# Pairing a minibinder with a ribonuclease strand

A tryptophan on an exposed beta strand was the landmark of our site, on a ribonuclease from Katanobacteria. Against it lay a minibinder of 65 residues. Plausible as they may seem, all the structures and binding effects here were predicted, not measured.

The target: MNRLSFEHNLFNKGVELIAGVDEVGRGALAGPMVAGAVILDKNVLLRVHEILTNNDVVPAEVQELQKYTLIKDSKLLTPKKREGLAGFIKSVCVSWSVFQISPQEIDTYNIPSCTQKAFYGVIKGLSVQPDHILTDAFRITAFPELIQTNIVGGDNLSLTIGAASIVAKVFRDSLMMDLSTDPTYACYEFYRHKGYGTKLHFAKIAQYGISPLHRKSFIL

The starting binder: EVLLSFRFSYNNAKKQSTMTLFDFDEEIYSAIVDPSSPSFIEVRGLRLQLKRDGDDYYFFIVERR

The two are predicted to dock like this:
């Protein structure tokens, strides 16, 4: 119920810095896979946890804390609201990082190996190293088991994983929007499907062939 | 062929953004990025566009001849 229960329990055990980690684009036919990581301020999260636990009316001097509660519904957000939350998270976090893996690397290696590299790389990019890591299901093999918690459905159960999910998704969606304006790739209309295997995207591949942005191993 | 990946990092205490590019596991470029940063960089025969969206920075590959 409370999307800060994992974080609160870790704070009670003496953890200070918690990183949430998630990825987007793993299943896409085109474009990069993107991992995101976010560290949020411990004192702020403790206050938000109290608000969520008590169902209190948020006082005027802490109205900004109420924005944190909106992160639990990231999958239900319109693109515009999701972009607003990403901006909010980036403005208030301790650190954030993204790491992207190209379609060529995915074709050369494989999704499991690329996912591990992206998770390791995105955490190493944080301005401070976390005491503990929360992930959406995957264990990160490069880090000790004792410093990570792998949560099935973590983007729905952890506010911090949800924040990482939003940052990663907004980043990848923005990149795919920019690629849509490149004359080389405009014919695929990436702005409509973000590289995923929709009916439209398959129709464009049938009409124009694959491009260097396509993951040949997923299509051929 | 270059197996490009990149990392963008933000430190809120310093208001500092860092971008790092890799050819697979090899770091081939790293810089602090800000509004004065060039719109394009060239590395390993690739021309990469530095895109800005408000306070955010990101790259994508732009191969232009």
């Amino acid at each position: 119920m409370n999307r800060l229960s994992f974080e609160h329990n870790l704070f009670n055990k003496g953890v200070e810095l918690i990183a949430g980690v998630d990825e987007v684009g793993r299943g896409a036919l085109a474009g990069p896979m993107v991992a995101g990581a976010v560290i949020l301020d411990k004192n702020v999260l403790l206050r938000v946890h109290e608000i969520l636990t008590n169902n209190d009316v948020v006082p005027a001097e802490v109205q900004e804390l109420q924005k944190y509660t909106l992160i639990k519904d990231s999958k239900l957000l319109t693109p515009k609201k999701r972009e607003g939350l990403a901006g909010f998270i980036k403005s208030v976090c301790v650190s954030w990082s993204v790491f992207q893996i190209s379609p060529q690397e995915i074709d050369t290696y494989n999704i499991p190996s690329c996912t591990q590299k992206a998770f390791y790389g995105v955490i190493k990019g944080l301005s401070v190293q976390p005491d503990h890591i929360l992930t959406d299901a995957f264990r990160i093999t490069a880090f000790p088991e004792l410093i990570q918690t792998n949560i099935v459905g973590g983007d729905n159960l952890s506010l911090t994983i949800g924040a990482a999910s939003i940052v990663a998704k907004v980043f990848r969606d923005s990149l795919m929007m920019d690629l849509s304006t490149d004359p080389t790739y405009a014919c695929y209309e990436f702005y409509r499907h973000k590289g995923y295997g929709t009916k439209l995207h398959f129709a464009k591949i049938a009409q124009y062939g694959i491009s260097p942005l396509h993951r040949k191993s997923f299509i051929l | 062929e270059v197996l490009l990946s990149f990392r963008f990092s933000y430190n809120n205490a310093k208001k500092q953004s860092t971008m790092t590019l890799f050819d697979f596991d090899e770091e081939i470029y790293s810089a602090i990025v800000d509004p004065s940063s060039p719109s394009f960089i060239e590395v390993r025969g690739l021309r990469l566009q530095l895109k800005r969206d408000g306070d955010d920075y990101y790259f994508f590959i732009v191969e232009r001849r």

The binder's first strand ran alongside the target's, with binder Phe6, Phe8 and Tyr10 making backbone hydrogen bonds to target Gln100, Val98 and Trp96, respectively. Nearby, binder Tyr58 and Phe60 rested against a target helix at Phe171 and Leu175.

## Round 1

According to the prediction, changing phenylalanine 6 to tyrosine and phenylalanine 8 to alanine made the binder worse at holding the target. No reliable pose emerged. Alanine may have been too small to cover target Trp96 as Phe8 had, but neither replacement was tested alone here. The starting design stayed.

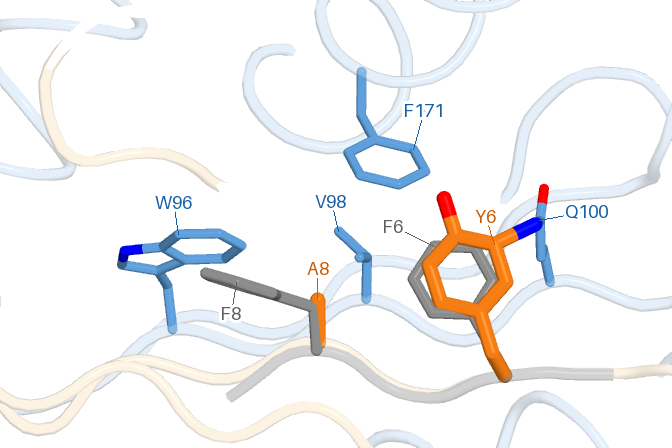
Phenylalanine 6 to tyrosine and phenylalanine 8 to alanine, with old side chains gray, new ones orange, and target Trp96, Val98, Gln100 and Phe171 blue. Only one of the repeated predictions is pictured each time, with dashes for its possible hydrogen bonds; a bond that most other predictions lack is treated as absent in the text.

## Round 2

The computed effect of phenylalanine 6 to glutamine with tyrosine 58 to phenylalanine was strongly favorable, and both were carried forward. Binder Gln6 kept the backbone bond to target Gln100 but let go of Phe171. Binder Phe58 touched target Phe171, as tyrosine had, and added Ser174 and Leu175. Shedding a hydroxyl perhaps let the ring settle on this largely oily patch, though either replacement could have driven the gain.

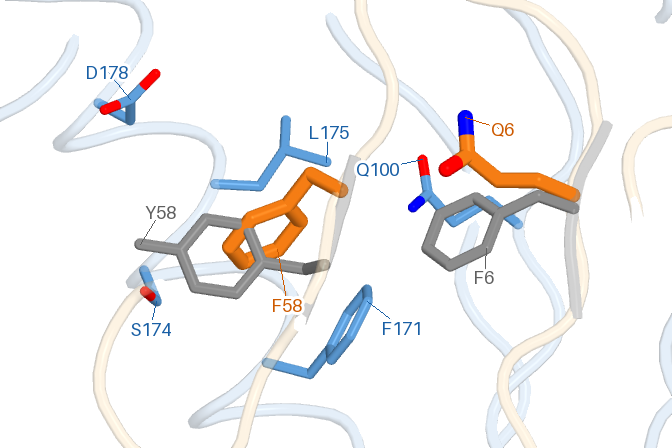
Tyrosine 58 to phenylalanine and phenylalanine 6 to glutamine, with target Gln100, Phe171, Ser174 and Leu175.

## Round 3

After serine 5 to methionine and phenylalanine 58 to threonine, predicted affinity was sharply reduced, and the pair was dropped. Binder Met5 traded serine's hydrogen bonds with target Ser102 and Glu105 for packing against Phe99, Ile101, Glu105 and Lys117. Binder Thr58 reached only target Leu175. Both the lost bonds and the missing ring were plausible costs.

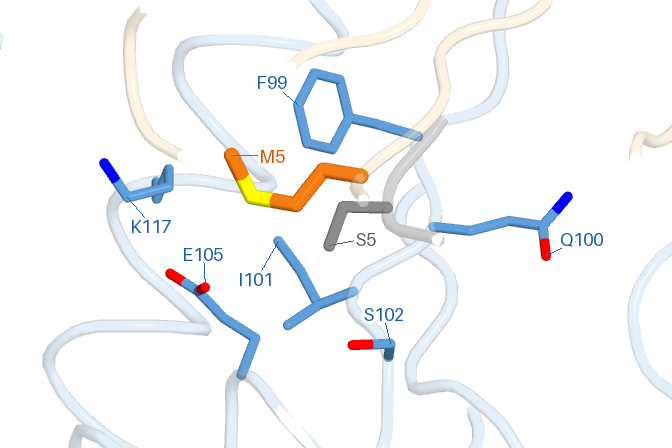
Serine 5 to methionine, among target Phe99, Ile101, Ser102, Glu105 and Lys117.

## Round 4

With serine 5 to asparagine and phenylalanine 58 to tyrosine, modelled binding worsened greatly, so neither was kept. The complex was too uncertain for its contacts to be read. The result fitted a preference for a plain ring at binder position 58, although Asn5 might also have been responsible.

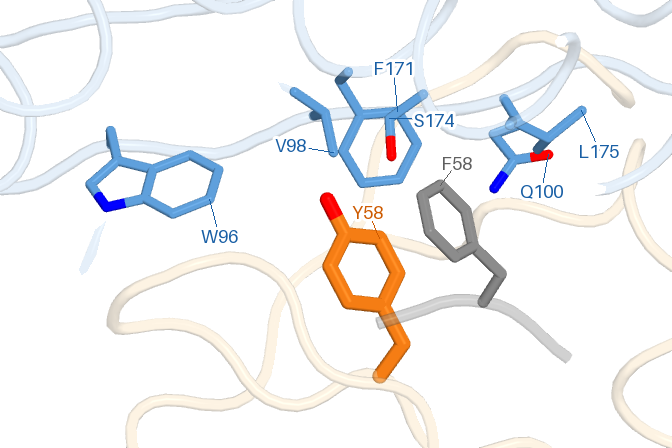
Phenylalanine 58 to tyrosine, laid onto the earlier design's pose beside target Phe171, Ser174 and Leu175.

## Round 5

Aspartate 53 to asparagine was predicted to give a tighter binder than the best design so far, and it was retained. Both side chains hydrogen-bonded to target Ser174, so the contacts did not explain the gain. One possibility was that a neutral amide cost less to draw out of water than a charged carboxylate.

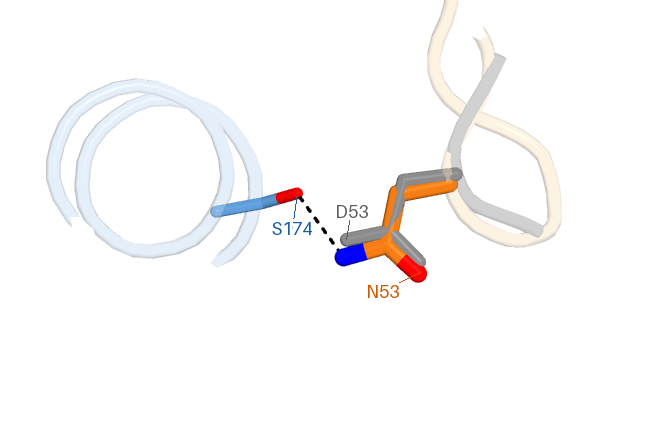
Aspartate 53 to asparagine, beside target Ser174.

## Round 6

With phenylalanine 8 to leucine and asparagine 11 to aspartate, predicted binding surpassed that of the best design so far, and both went forward. Binder Leu8 still met target Trp96 and now nestled against Val98 too, while Asp11 touched target Ser127 just as asparagine had. A branched hydrophobic side chain may have fitted this strand better, but its contribution was not isolated.

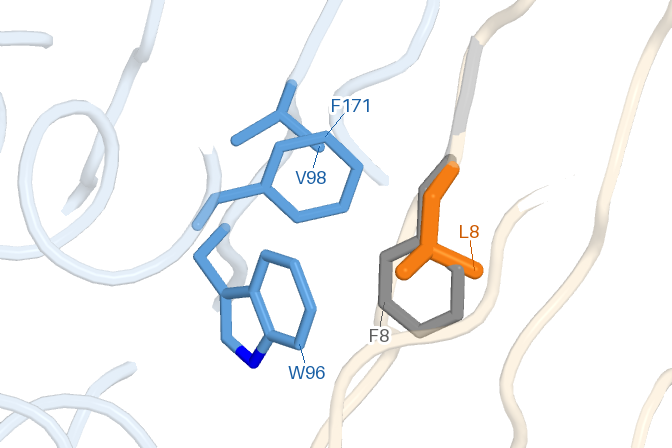
Phenylalanine 8 to leucine, with target Trp96, Val98 and Phe171.

## Round 7

Arginine 7 to methionine and aspartate 55 to methionine left the binder, by prediction, no better or worse at holding the target. Binder Met7 still lay against target Phe99 and Gly125 but lost arginine's hydrogen bond to the Gly121 backbone. Binder Met55 kept its contact with target Lys90 and added Trp96. Loss and gain may have cancelled, and neither replacement was adopted.

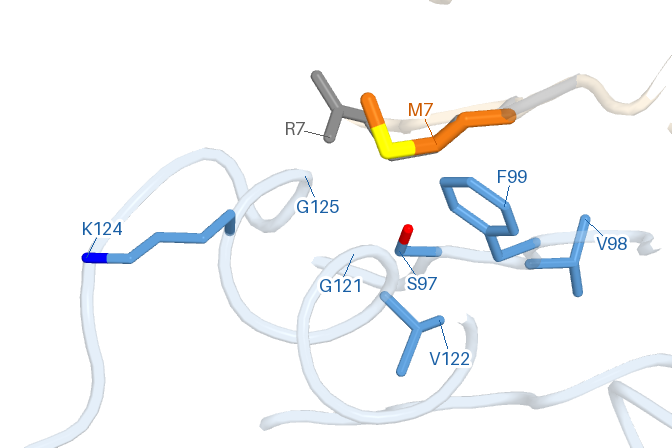
Arginine 7 to methionine, near target Phe99, Gly121 and Gly125.

## Round 8

The modelled effect of leucine 4 to phenylalanine with aspartate 56 to serine was detrimental, and both were set aside. Either residue at binder position 4 only grazed target Ser102. Binder Ser56 stayed against target Phe171 but could not make aspartate's salt bridge to Lys90, which seemed the likelier cost.

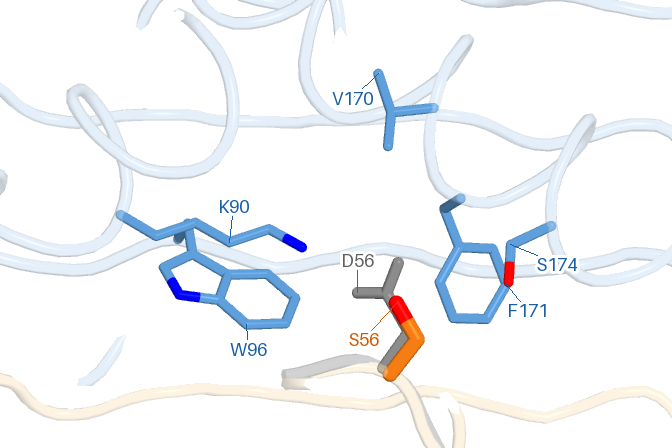
Aspartate 56 to serine, with target Lys90 and Phe171.

## Round 9

After serine 9 to phenylalanine and phenylalanine 24 to tryptophan, expected affinity fell steeply, and the design stayed as it was. Binder Trp24 added packing against target Cys114 and Lys117. Binder Phe9 reached target Ser127 but gave up serine's hydrogen bond to the Gly125 backbone, and binder Asn12 came away from target Val94. The extra bulk may have disturbed the end of the strand pairing.

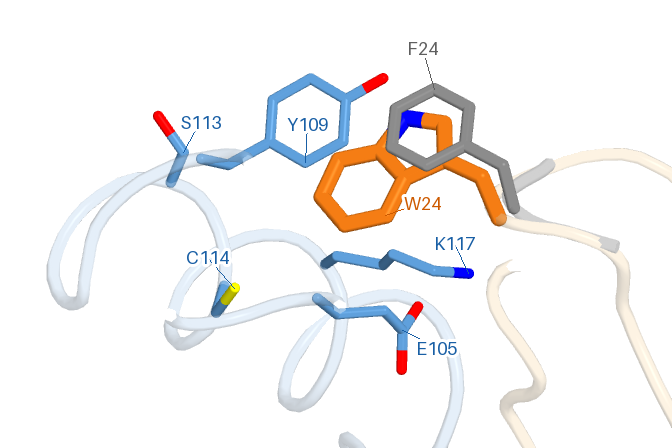
Phenylalanine 24 to tryptophan, among target Glu105, Tyr109, Cys114 and Lys117.

## Round 10

With aspartate 11 to asparagine and aspartate 56 to glycine, computed binding became far worse, and the pair was discarded. There was no trustworthy pose to inspect. Glycine, however, could not have kept the salt bridge to target Lys90, and its flexibility might have loosened the binder's strand.

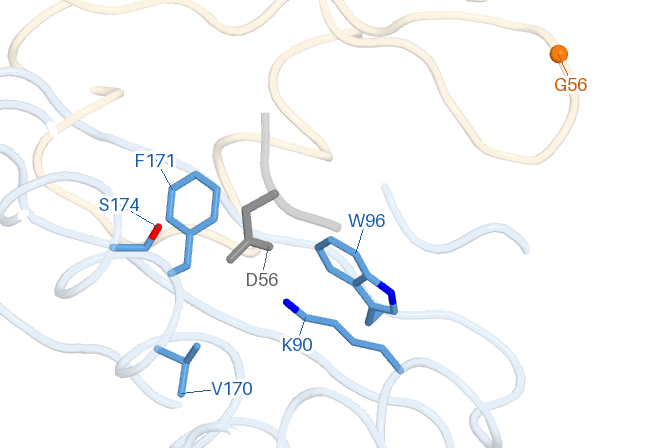
Aspartate 56 to glycine, laid onto the earlier design's pose near target Lys90 and Phe171.

## Round 11

Glutamine 6 to tyrosine gave what was predicted to be a looser binder than the best design so far, so glutamine remained. Tyrosine preserved the backbone pairing and even added a hydrogen bond to target Gln100 and contact with Phe171. Next door, though, binder Ser5 lost its hold on target Phe99 and Lys117. This lone replacement suggested that a ring here gained contacts at its neighbor's expense.

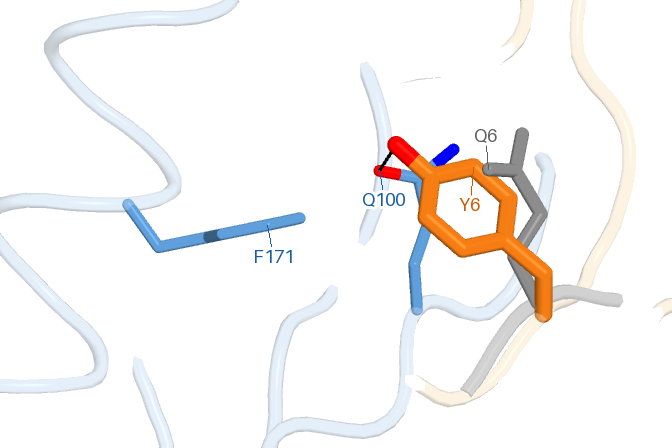
Glutamine 6 to tyrosine, with target Gln100 and Phe171.

## Round 12

With glutamine 6 to asparagine and asparagine 12 to tryptophan, predicted binding trailed that of the best design so far, and neither was retained. Binder Asn6 kept the pairing with target Gln100 and added a hydrogen bond. Binder Asn12 had bonded to the backbone of target Ser91, Cys93 and Val94, whereas Trp12 merely brushed them. A small amide probably suited that stretch of backbone better than a bulky ring.

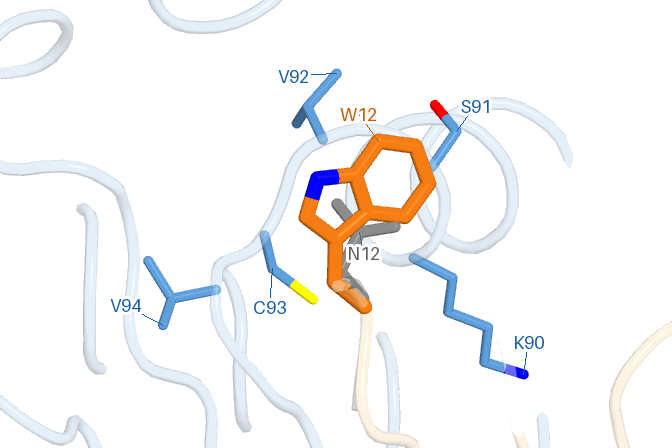
Asparagine 12 to tryptophan, beside target Lys90, Ser91, Cys93 and Val94.

## Round 13

In the prediction, arginine 7 to tryptophan and asparagine 12 to tyrosine made the binder much worse at holding the target, and both were rejected. The variant could not be placed with confidence. Both original side chains had hydrogen-bonded to the target's backbone, a job that large rings may have been unable to take over.

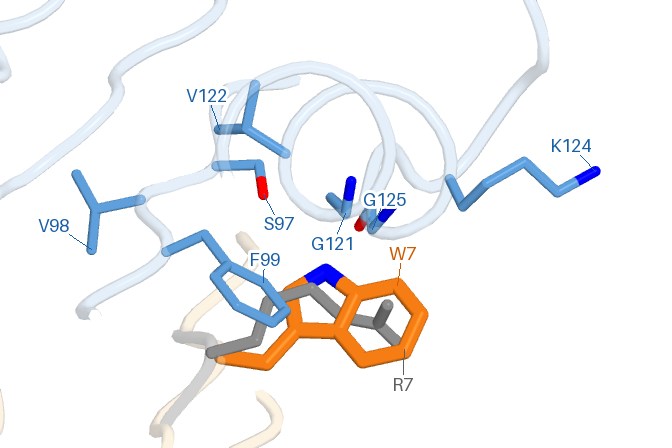
Arginine 7 to tryptophan, near target Phe99, Gly121 and Gly125.

## Round 14

The predicted effect of leucine 8 to histidine with phenylalanine 58 to tyrosine was severely detrimental, so neither went forward. Binder His8 kept its backbone bond to target Val98 but lost leucine's packing there. Binder Tyr58 gained a hydrogen bond to target Asp178 while leaving Ser174. The new bond apparently did not repay the cost of bringing polar groups onto a hydrophobic surface.

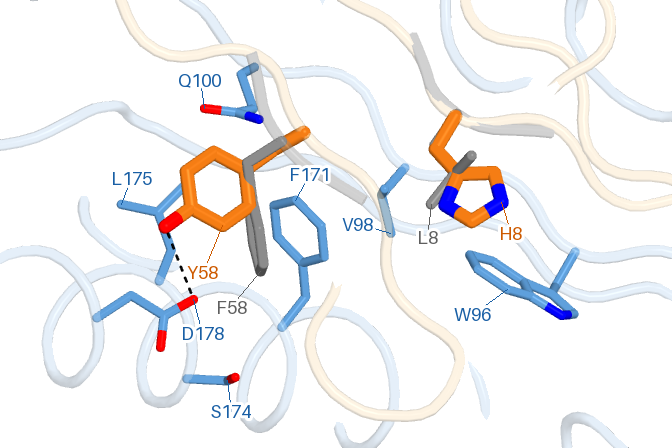
Phenylalanine 58 to tyrosine and leucine 8 to histidine, with target Trp96, Val98, Phe171, Leu175 and Asp178.

## Round 15

With tyrosine 10 to histidine and phenylalanine 24 to leucine, modelled binding held about level. Binder His10 reproduced tyrosine's contacts with target Ser95 and Trp96. Binder Leu24 kept those with target Glu105, Tyr109 and Lys117, and added Thr108. The hydrogen bonds at both positions came from the binder's backbone, which perhaps explained the tolerance. The best design so far stood.

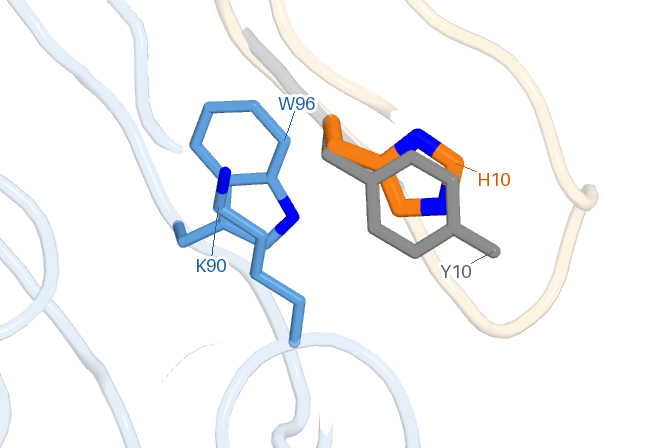
Tyrosine 10 to histidine, with target Lys90 and Trp96.

## What the target wanted

The best design overall came from round 6, with predicted binding far better than the start's. It carried phenylalanine 6 to glutamine, phenylalanine 8 to leucine, asparagine 11 to aspartate, aspartate 53 to asparagine and tyrosine 58 to phenylalanine.

Its sequence: EVLLSQRLSYDNAKKQSTMTLFDFDEEIYSAIVDPSSPSFIEVRGLRLQLKRNGDDYFFFIVERR

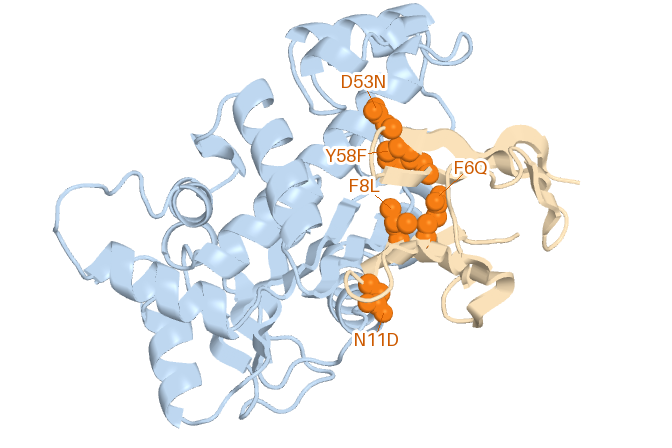
The final complex, with the target pale blue, the binder pale orange, and side chains differing from the start as orange spheres.

The predictions favored a binder strand paired through positions 6, 8 and 10 with target Gln100, Val98 and Trp96, and fastened at its end by binder Asn12. They favored hydrophobic side chains alongside that pairing: leucine at binder position 8 against target Trp96 and Val98, and phenylalanine at 58 against target Phe171 and Leu175. Around these, the preferred binder residues were polar: serines at 5 and 9, glutamine at 6, asparagine at 53, and aspartate at 56 facing target Lys90. Histidine at 10 with leucine at 24 was tolerated, as were methionines at 7 and 55.

The predictions argued against tyrosine at 6, alanine or histidine at 8, hydroxyl-bearing residues at 58, removing the charge at 56, and larger side chains at 5, 9 or 12. Only the preferences for Asn53 over aspartate and Gln6 over tyrosine rested on single replacements; the others were inferred from pairs.